Q: The target is the Transposase InsH N-terminal domain-containing protein from Clostridia.

Target sequence: MLGAWRSHSDYQSFLVENIQPIYASDKNRVLQFSEALSKLYNLDLDVLKPVLEPYYSNTGSPAKNQPEVFRSFVLMSLLKCHSITKWVYMLHHDDLLCYMIGVSPDNIPGVGTHYDLINRL

Starting minibinder: ESEKKLKKLFKLLDEFDKKQEKGGYIPEGFTIDKMFEDYKNGKPYKASKELKKYHLKNFKELFEELNKGDK

Predicted complex (target, then binder):
Amino acid sequence: MLGAWRSHSDYQSFLVENIQPIYASDKNRVLQFSEALSKLYNLDLDVLKPVLEPYYSNTGSPAKNQPEVFRSFVLMSLLKCHSITKWVYMLHHDDLLCYMIGVSPDNIPGVGTHYDLINRL
Amino acid sequence: ESEKKLKKLFKLLDEFDKKQEKGGYIPEGFTIDKMFEDYKNGKPYKASKELKKYHLKNFKELFEELNKGDK
Repeated sequence: MLGAWRSHSDYQSFLVENIQPIYASDKNRVLQFSEALSKLYNLDLDVLKPVLEPYYSNTGSPAKNQPEVFRSFVLMSLLKCHSITKWVYMLHHDDLLCYMIGVSPDNIPGVGTHYDLINRL
Repeated sequence: ESEKKLKKLFKLLDEFDKKQEKGGYIPEGFTIDKMFEDYKNGKPYKASKELKKYHLKNFKELFEELNKGDK
């Protein structure tokens, strides 16, 4: 079943709050992702929730962090990284990418979590 | 099977991105500096109702196409 859905407004706050110190100390590091940031910040995933609900069973454990995992695939696409294994390695080595998909660096969705979403769909 | 679906997902996400760009979902004059300024001023960006309808349409098309080969 589909678990708790973190709102797009909460994502926007999370993103800004976590990348602000990086932007202050290393502006160009953030600006290299300006196009992707603009797209992720403005892509309202609240409208995605009802579209995804039919793909989830009404039983079983709630699937958590689904907007974050979907956002992870969106960022993969924007950065032209089509290998889930390589992508998860990149997430573990770059806190900025983690914030961009909406997770802290200590809560990174793994390879299996990514495949779980694609196999559900 | 998973690899076929993954390749299809990336193709559809690229098409989705192009549809979203055509719809103008990024506000005119948006910059990273403006994003931070709007947050600081308590004015985070919100999409219009019309734009949200366009987002919903594009999401529906994405997942309908992704499922087409599976039934």

A: All structures and binding outcomes here are computed predictions, not measurements.

Q: In the first trial, is L13F/L66Q predicted to enhance binding?

A: No, predicted binding falls, so the starting design remains the reference. Binder L13, in helix 1, rests against target F73, V74 and S77, and phenylalanine also reaches F70. In helix 3, polar Q66 gives up leucine's contact with target L121. That loss or crowding by the new ring could be responsible.

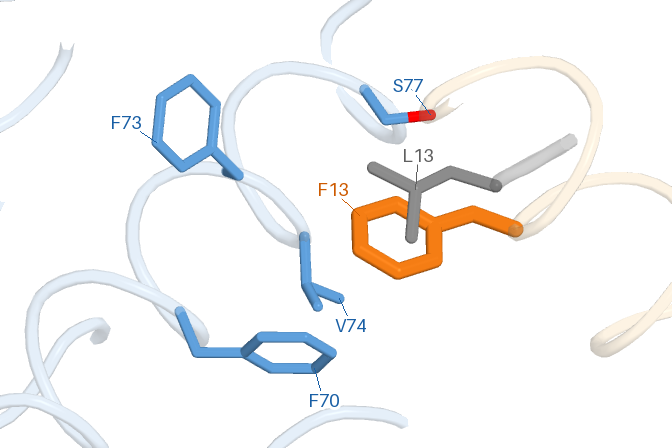
L13F beside target F70, F73, V74 and S77, with the old side chain gray, the new one orange and target residues blue. Only one of the repeated predictions is pictured each time, with dashes for its possible hydrogen bonds; the description keeps to bonds found in a majority of the models.

Q: Does Q20L/L62F strengthen or weaken the modelled complex?

A: It does neither, and is not kept. Binder loop position 20 only grazes target L43 as either residue. In helix 3, F62 meets target F70 just as leucine does, so the larger side chain finds no new partner.

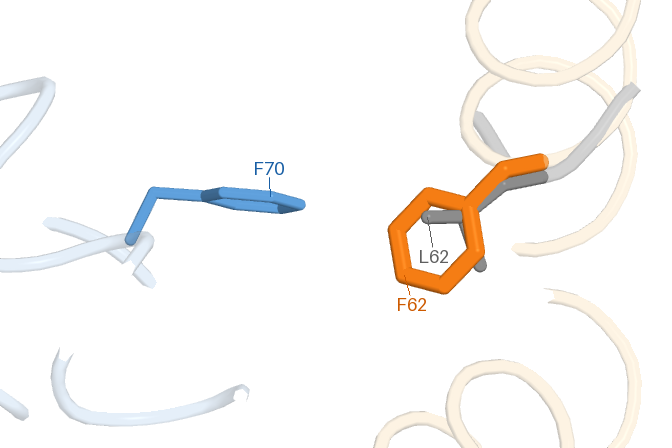
L62F with target F70.

Q: What happens to predicted binding when the binder carries K52M?

A: It probably stays level, and the reference stands. Binder K52, in helix 3, forms a salt bridge with target D44 and leans on V47. Methionine touches both but has no charge, which suggests the salt bridge is dispensable when a long side chain still covers the spot.

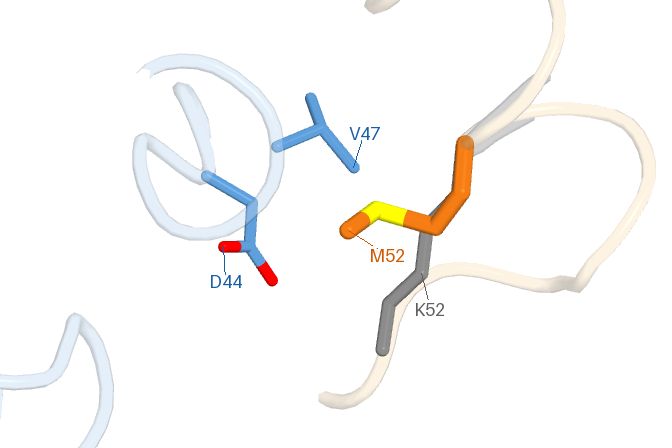
K52M with target D44 and V47.

Q: Is K60I predicted to bind worse than the reference?

A: No, it is about equivalent, and lysine stays. Both side chains lie against target V51 from binder helix 3. Lysine's hydrocarbon stem may already supply what this contact needs.

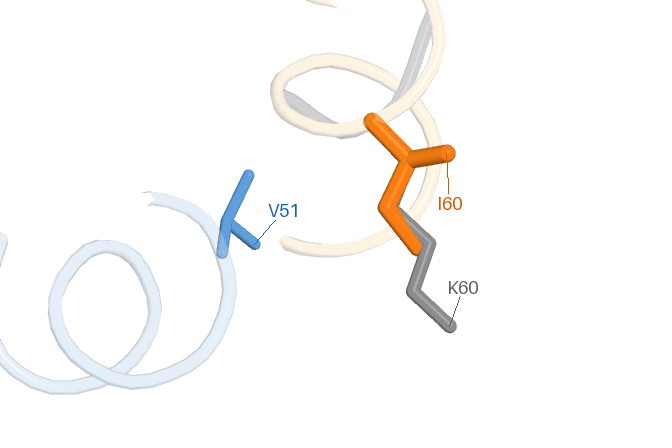
K60I with target V51.

Q: Is it true that L9F/Y25L would leave predicted binding unaffected?

A: No, it would rise, and this becomes the reference. In binder helix 1, L9 touches target F73 and I118, and phenylalanine extends to F70 and L121 as well. In the loop, L25 keeps tyrosine's contacts with target K39, N42 and L43. Fuller filling of the hydrophobic patch by F9 is a plausible cause, though the substitutions are not separated here.

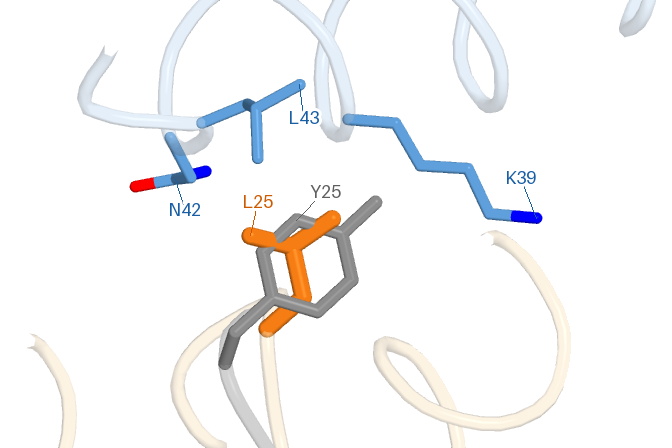
Y25L with target K39, N42 and L43.

Q: Does F63L enhance binding in the model?

A: No, predicted binding is essentially unaltered, and phenylalanine stays. From binder helix 3, F63 spans target L48, V51, L52, Y55, F70 and L121, while leucine retains only Y55 and L121. The contacts do not explain why so much can go at no clear cost.

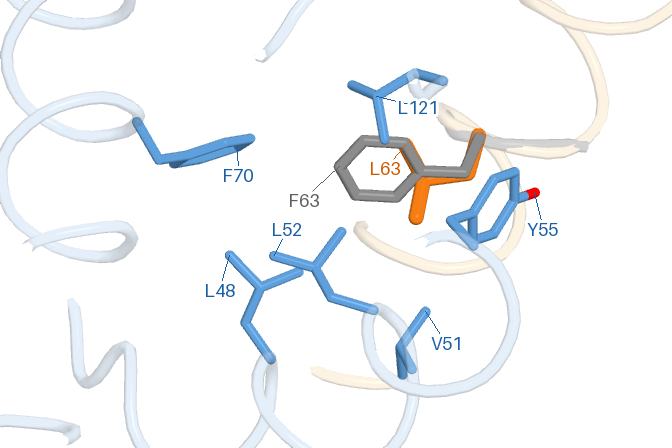
F63L with target L48, V51, L52, Y55, F70 and L121.

Q: Is F59T/L66N expected to strengthen or weaken the complex?

A: It is expected to weaken it, and is dropped. Binder F59, in helix 3, sits among target L43, L45, V47, L48, V51 and F70, of which the small, polar threonine reaches only L48. N66 hardly meets target L121. Both substitutions strip away hydrophobic contact, so either could contribute.

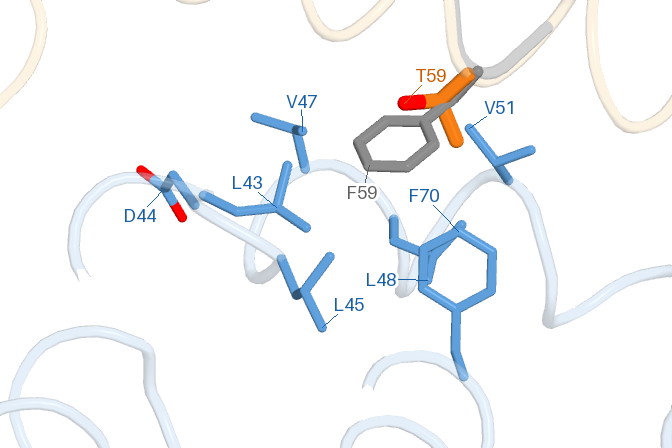
F59T with target L43, L45, V47, L48, V51 and F70.

Q: What happens to predicted binding with L13V/I26W?

A: It deteriorates sharply, leaving the reference in place. The shorter binder V13 loses target F73 and keeps only S77. In the loop, I26 lies against target S38 and K39, whereas tryptophan shifts to K39, N42 and L43, the very residues that binder L25 now loses. The bulky ring seems to displace its neighbor, while valine may leave a gap.

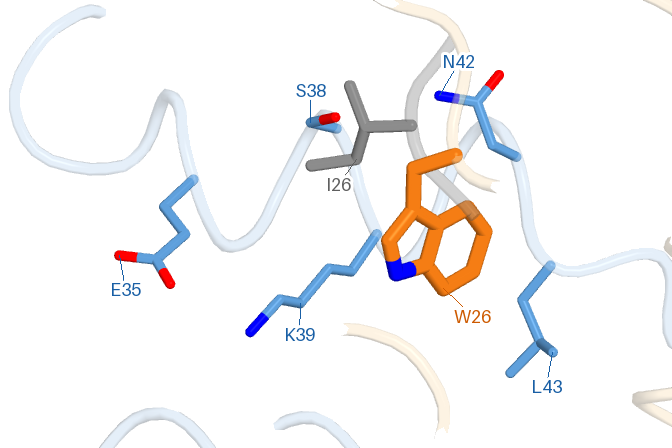
I26W with target S38, K39, N42 and L43.

Q: Is L13G/K52S a worse binder than the reference in the predictions?

A: Yes, far worse, and it is discarded. Without a side chain, binder G13 loses target F73 and scarcely reaches S77, and glycine also tends to destabilize helices. S52 loses the salt bridge and is only faintly in touch with target D44 and V47. Since K52M tolerates losing the charge, missing bulk or a loosened helix is the likelier explanation.

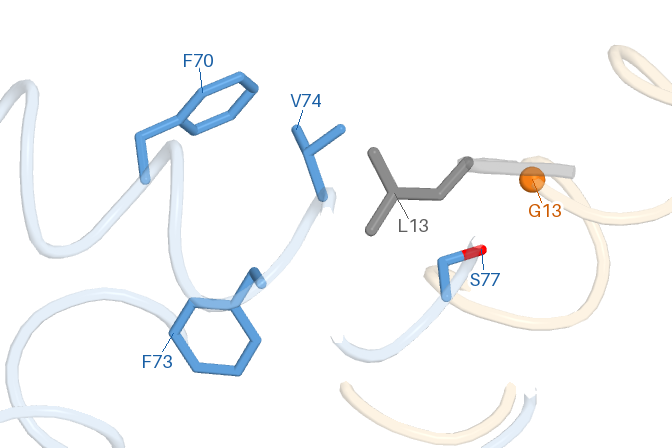
L13G with target F70, F73, V74 and S77.

Q: Would L62V/F63Y leave predicted binding unaffected?

A: No, it would drop, so neither is kept. In binder helix 3, V62 no longer holds target F70. Y63 keeps target L52, Y55 and L121 but loses L48, V51 and F70. F63L loses similar contacts without a penalty, so the cause may instead be a hydroxyl in hydrophobic surroundings, or valine's poorer fit in a helix.

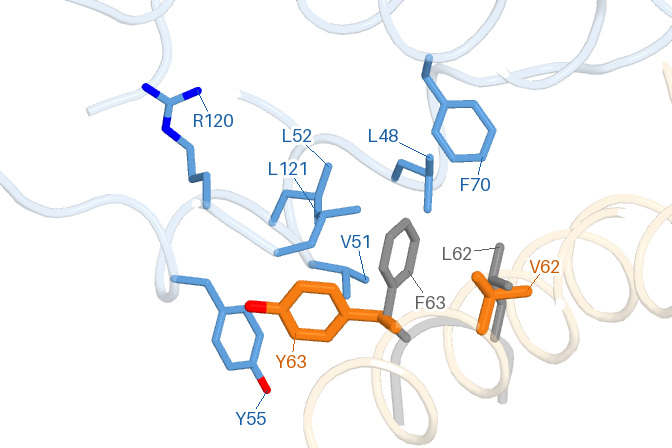
L62V/F63Y with target L48, V51, L52, Y55, F70 and L121.

Q: Is L56K predicted to enhance binding?

A: Yes, it enhances predicted binding and joins F9 and L25 in the reference. Binder L56, in helix 3, only skims target V47 and V51, while lysine settles against both, perhaps because its long stem can lie there with the charge in solvent. The binder's loop contacts also shift: L25 gains a backbone hydrogen bond to target N42, I26 reaches target E35, and E21 loses both an unfavorable approach to E35 and a salt bridge to target K39. The gain may therefore be partly indirect.

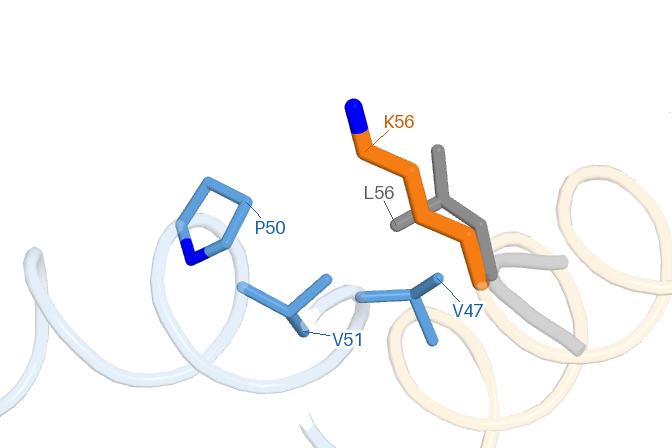
L56K with target V47, P50 and V51.

Q: Does F9L/F59Y strengthen or weaken the predicted complex?

A: It weakens it, and the reference stands. Returning binder position 9 to leucine gives up target F70 and L121. Y59 keeps phenylalanine's contacts, adds target V51 and hydrogen-bonds to the backbone of target D44, while the loop's recent gains disappear. The result fits a preference for F9, but a cost from tyrosine's hydroxyl cannot be excluded.

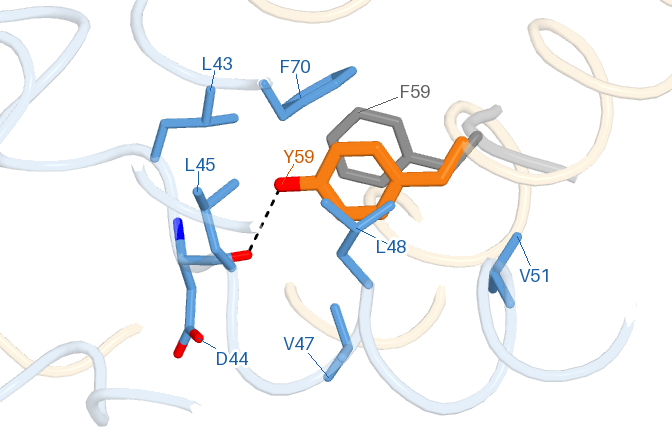
F59Y with target L43, D44, L45, V47, L48, V51 and F70.

Q: What does the model expect when the binder carries I26R?

A: Binding probably deteriorates a great deal, so isoleucine stays. Binder I26 nestles against target E35, S38 and K39, but arginine finds no lasting contact, even with acidic E35 available. Binder L25 also loses its hold on K39 and its hydrogen bond to N42. This substitution stands alone, and suggests that a compact hydrophobic residue anchors the loop.

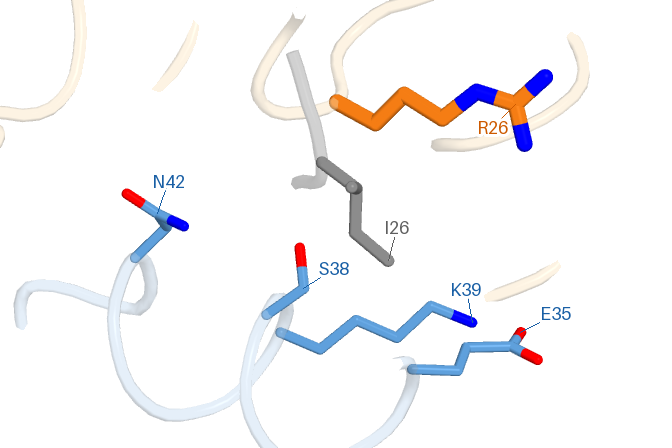
I26R with target E35, S38, K39 and N42.

Q: Is Y45H/K52A predicted to be worse than the reference?

A: Yes, it is worse, and is set aside. In the loop after binder helix 2, H45 preserves the backbone hydrogen bond to target Q12 but loses tyrosine's contacts with target Y41 and N42. A52 loses target D44 and only brushes V47. Both side chains shrink, and either loss of coverage could matter.

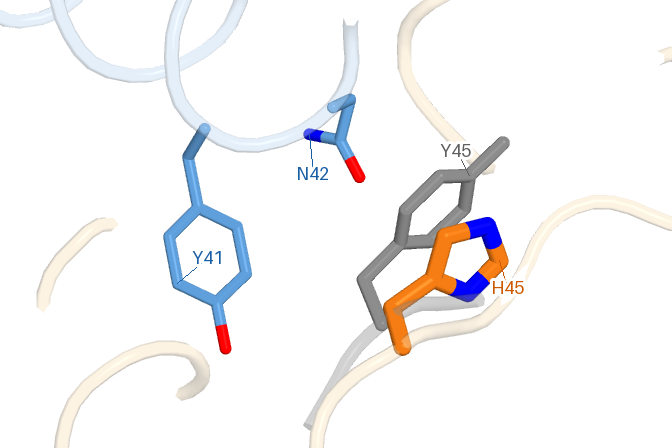
Y45H with target Y41 and N42.

Q: Is it true that F36R/L66K would leave modelled binding unaffected?

A: No, it would drop, and the reference is unchanged. Binder F36, in helix 2, covers target V16, I19, Q20 and Y23. Arginine keeps Y23 and hydrogen-bonds to Q20, but abandons V16 and I19. K66 still touches target L121 and adds hydrogen bonds to the backbone of I118 and L121. The new polar bonds apparently fail to make up for the lost hydrophobic contact.

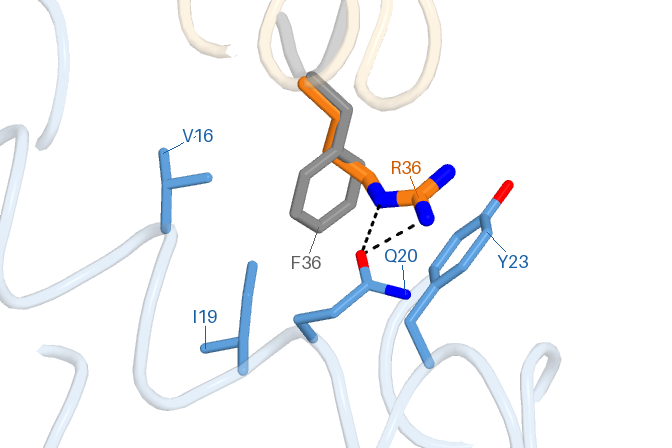
F36R with target V16, I19, Q20 and Y23.

Q: Does E3Q enhance predicted binding?

A: No, it is about unaltered, and glutamate stays. Near the start of binder helix 1, either residue hydrogen-bonds to target Y115, so the charge appears unnecessary.

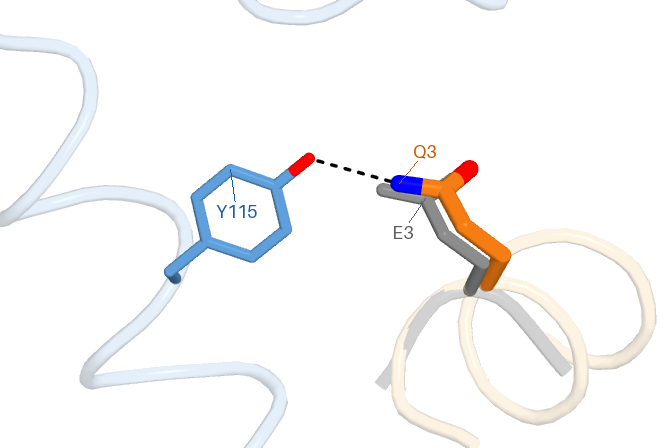
E3Q with target Y115.

Q: Which design is best overall?

A: The one carrying L9F/Y25L/L56K. It is predicted to bind better than the starting design, with a confidently modelled interface.

Final sequence: ESEKKLKKFFKLLDEFDKKQEKGGLIPEGFTIDKMFEDYKNGKPYKASKELKKYHKKNFKELFEELNKGDK

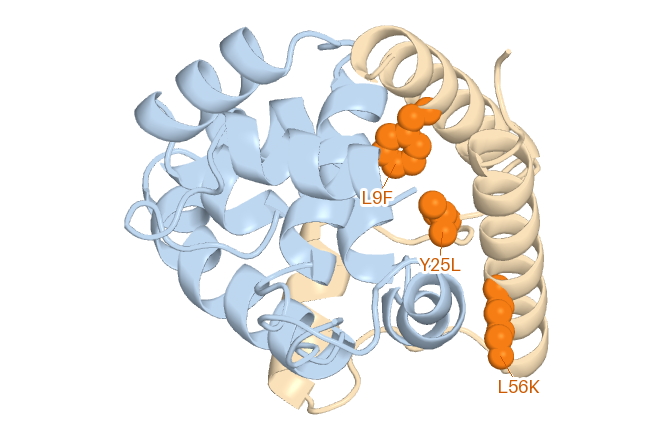
The final complex, with the target pale blue, the binder pale orange and the side chains changed from the start as orange spheres.

Q: What does this target want from a binder?

A: The predictions favor well-fitted hydrophobic side chains. In binder helix 1, that means phenylalanine at 9 and leucine at 13, facing the patch around target F73. Larger and smaller residues at 13 all fare worse, though always alongside another substitution.

The clearest single requirement is in the binder's loop, where I26 lies against target E35, S38 and K39, with L25 beside it. Arginine there is strongly disfavored, and tryptophan looks unsuitable too. Paired substitutions also support keeping F36 against target V16 and I19, and Y45 against target Y41 and N42.

In binder helix 3, the predictions favor lysine at 56 along target V47 and V51, F59 in the hydrophobic patch around target L48, and L66 against target L121. Position 52 accepts lysine or methionine, and positions 62 and 63 each accept leucine or phenylalanine. Charge seems optional at 3, 52 and 60. What they generally discourage is cutting anchoring side chains down to small ones, or trading hydrophobic contact for polar groups, even when new hydrogen bonds form.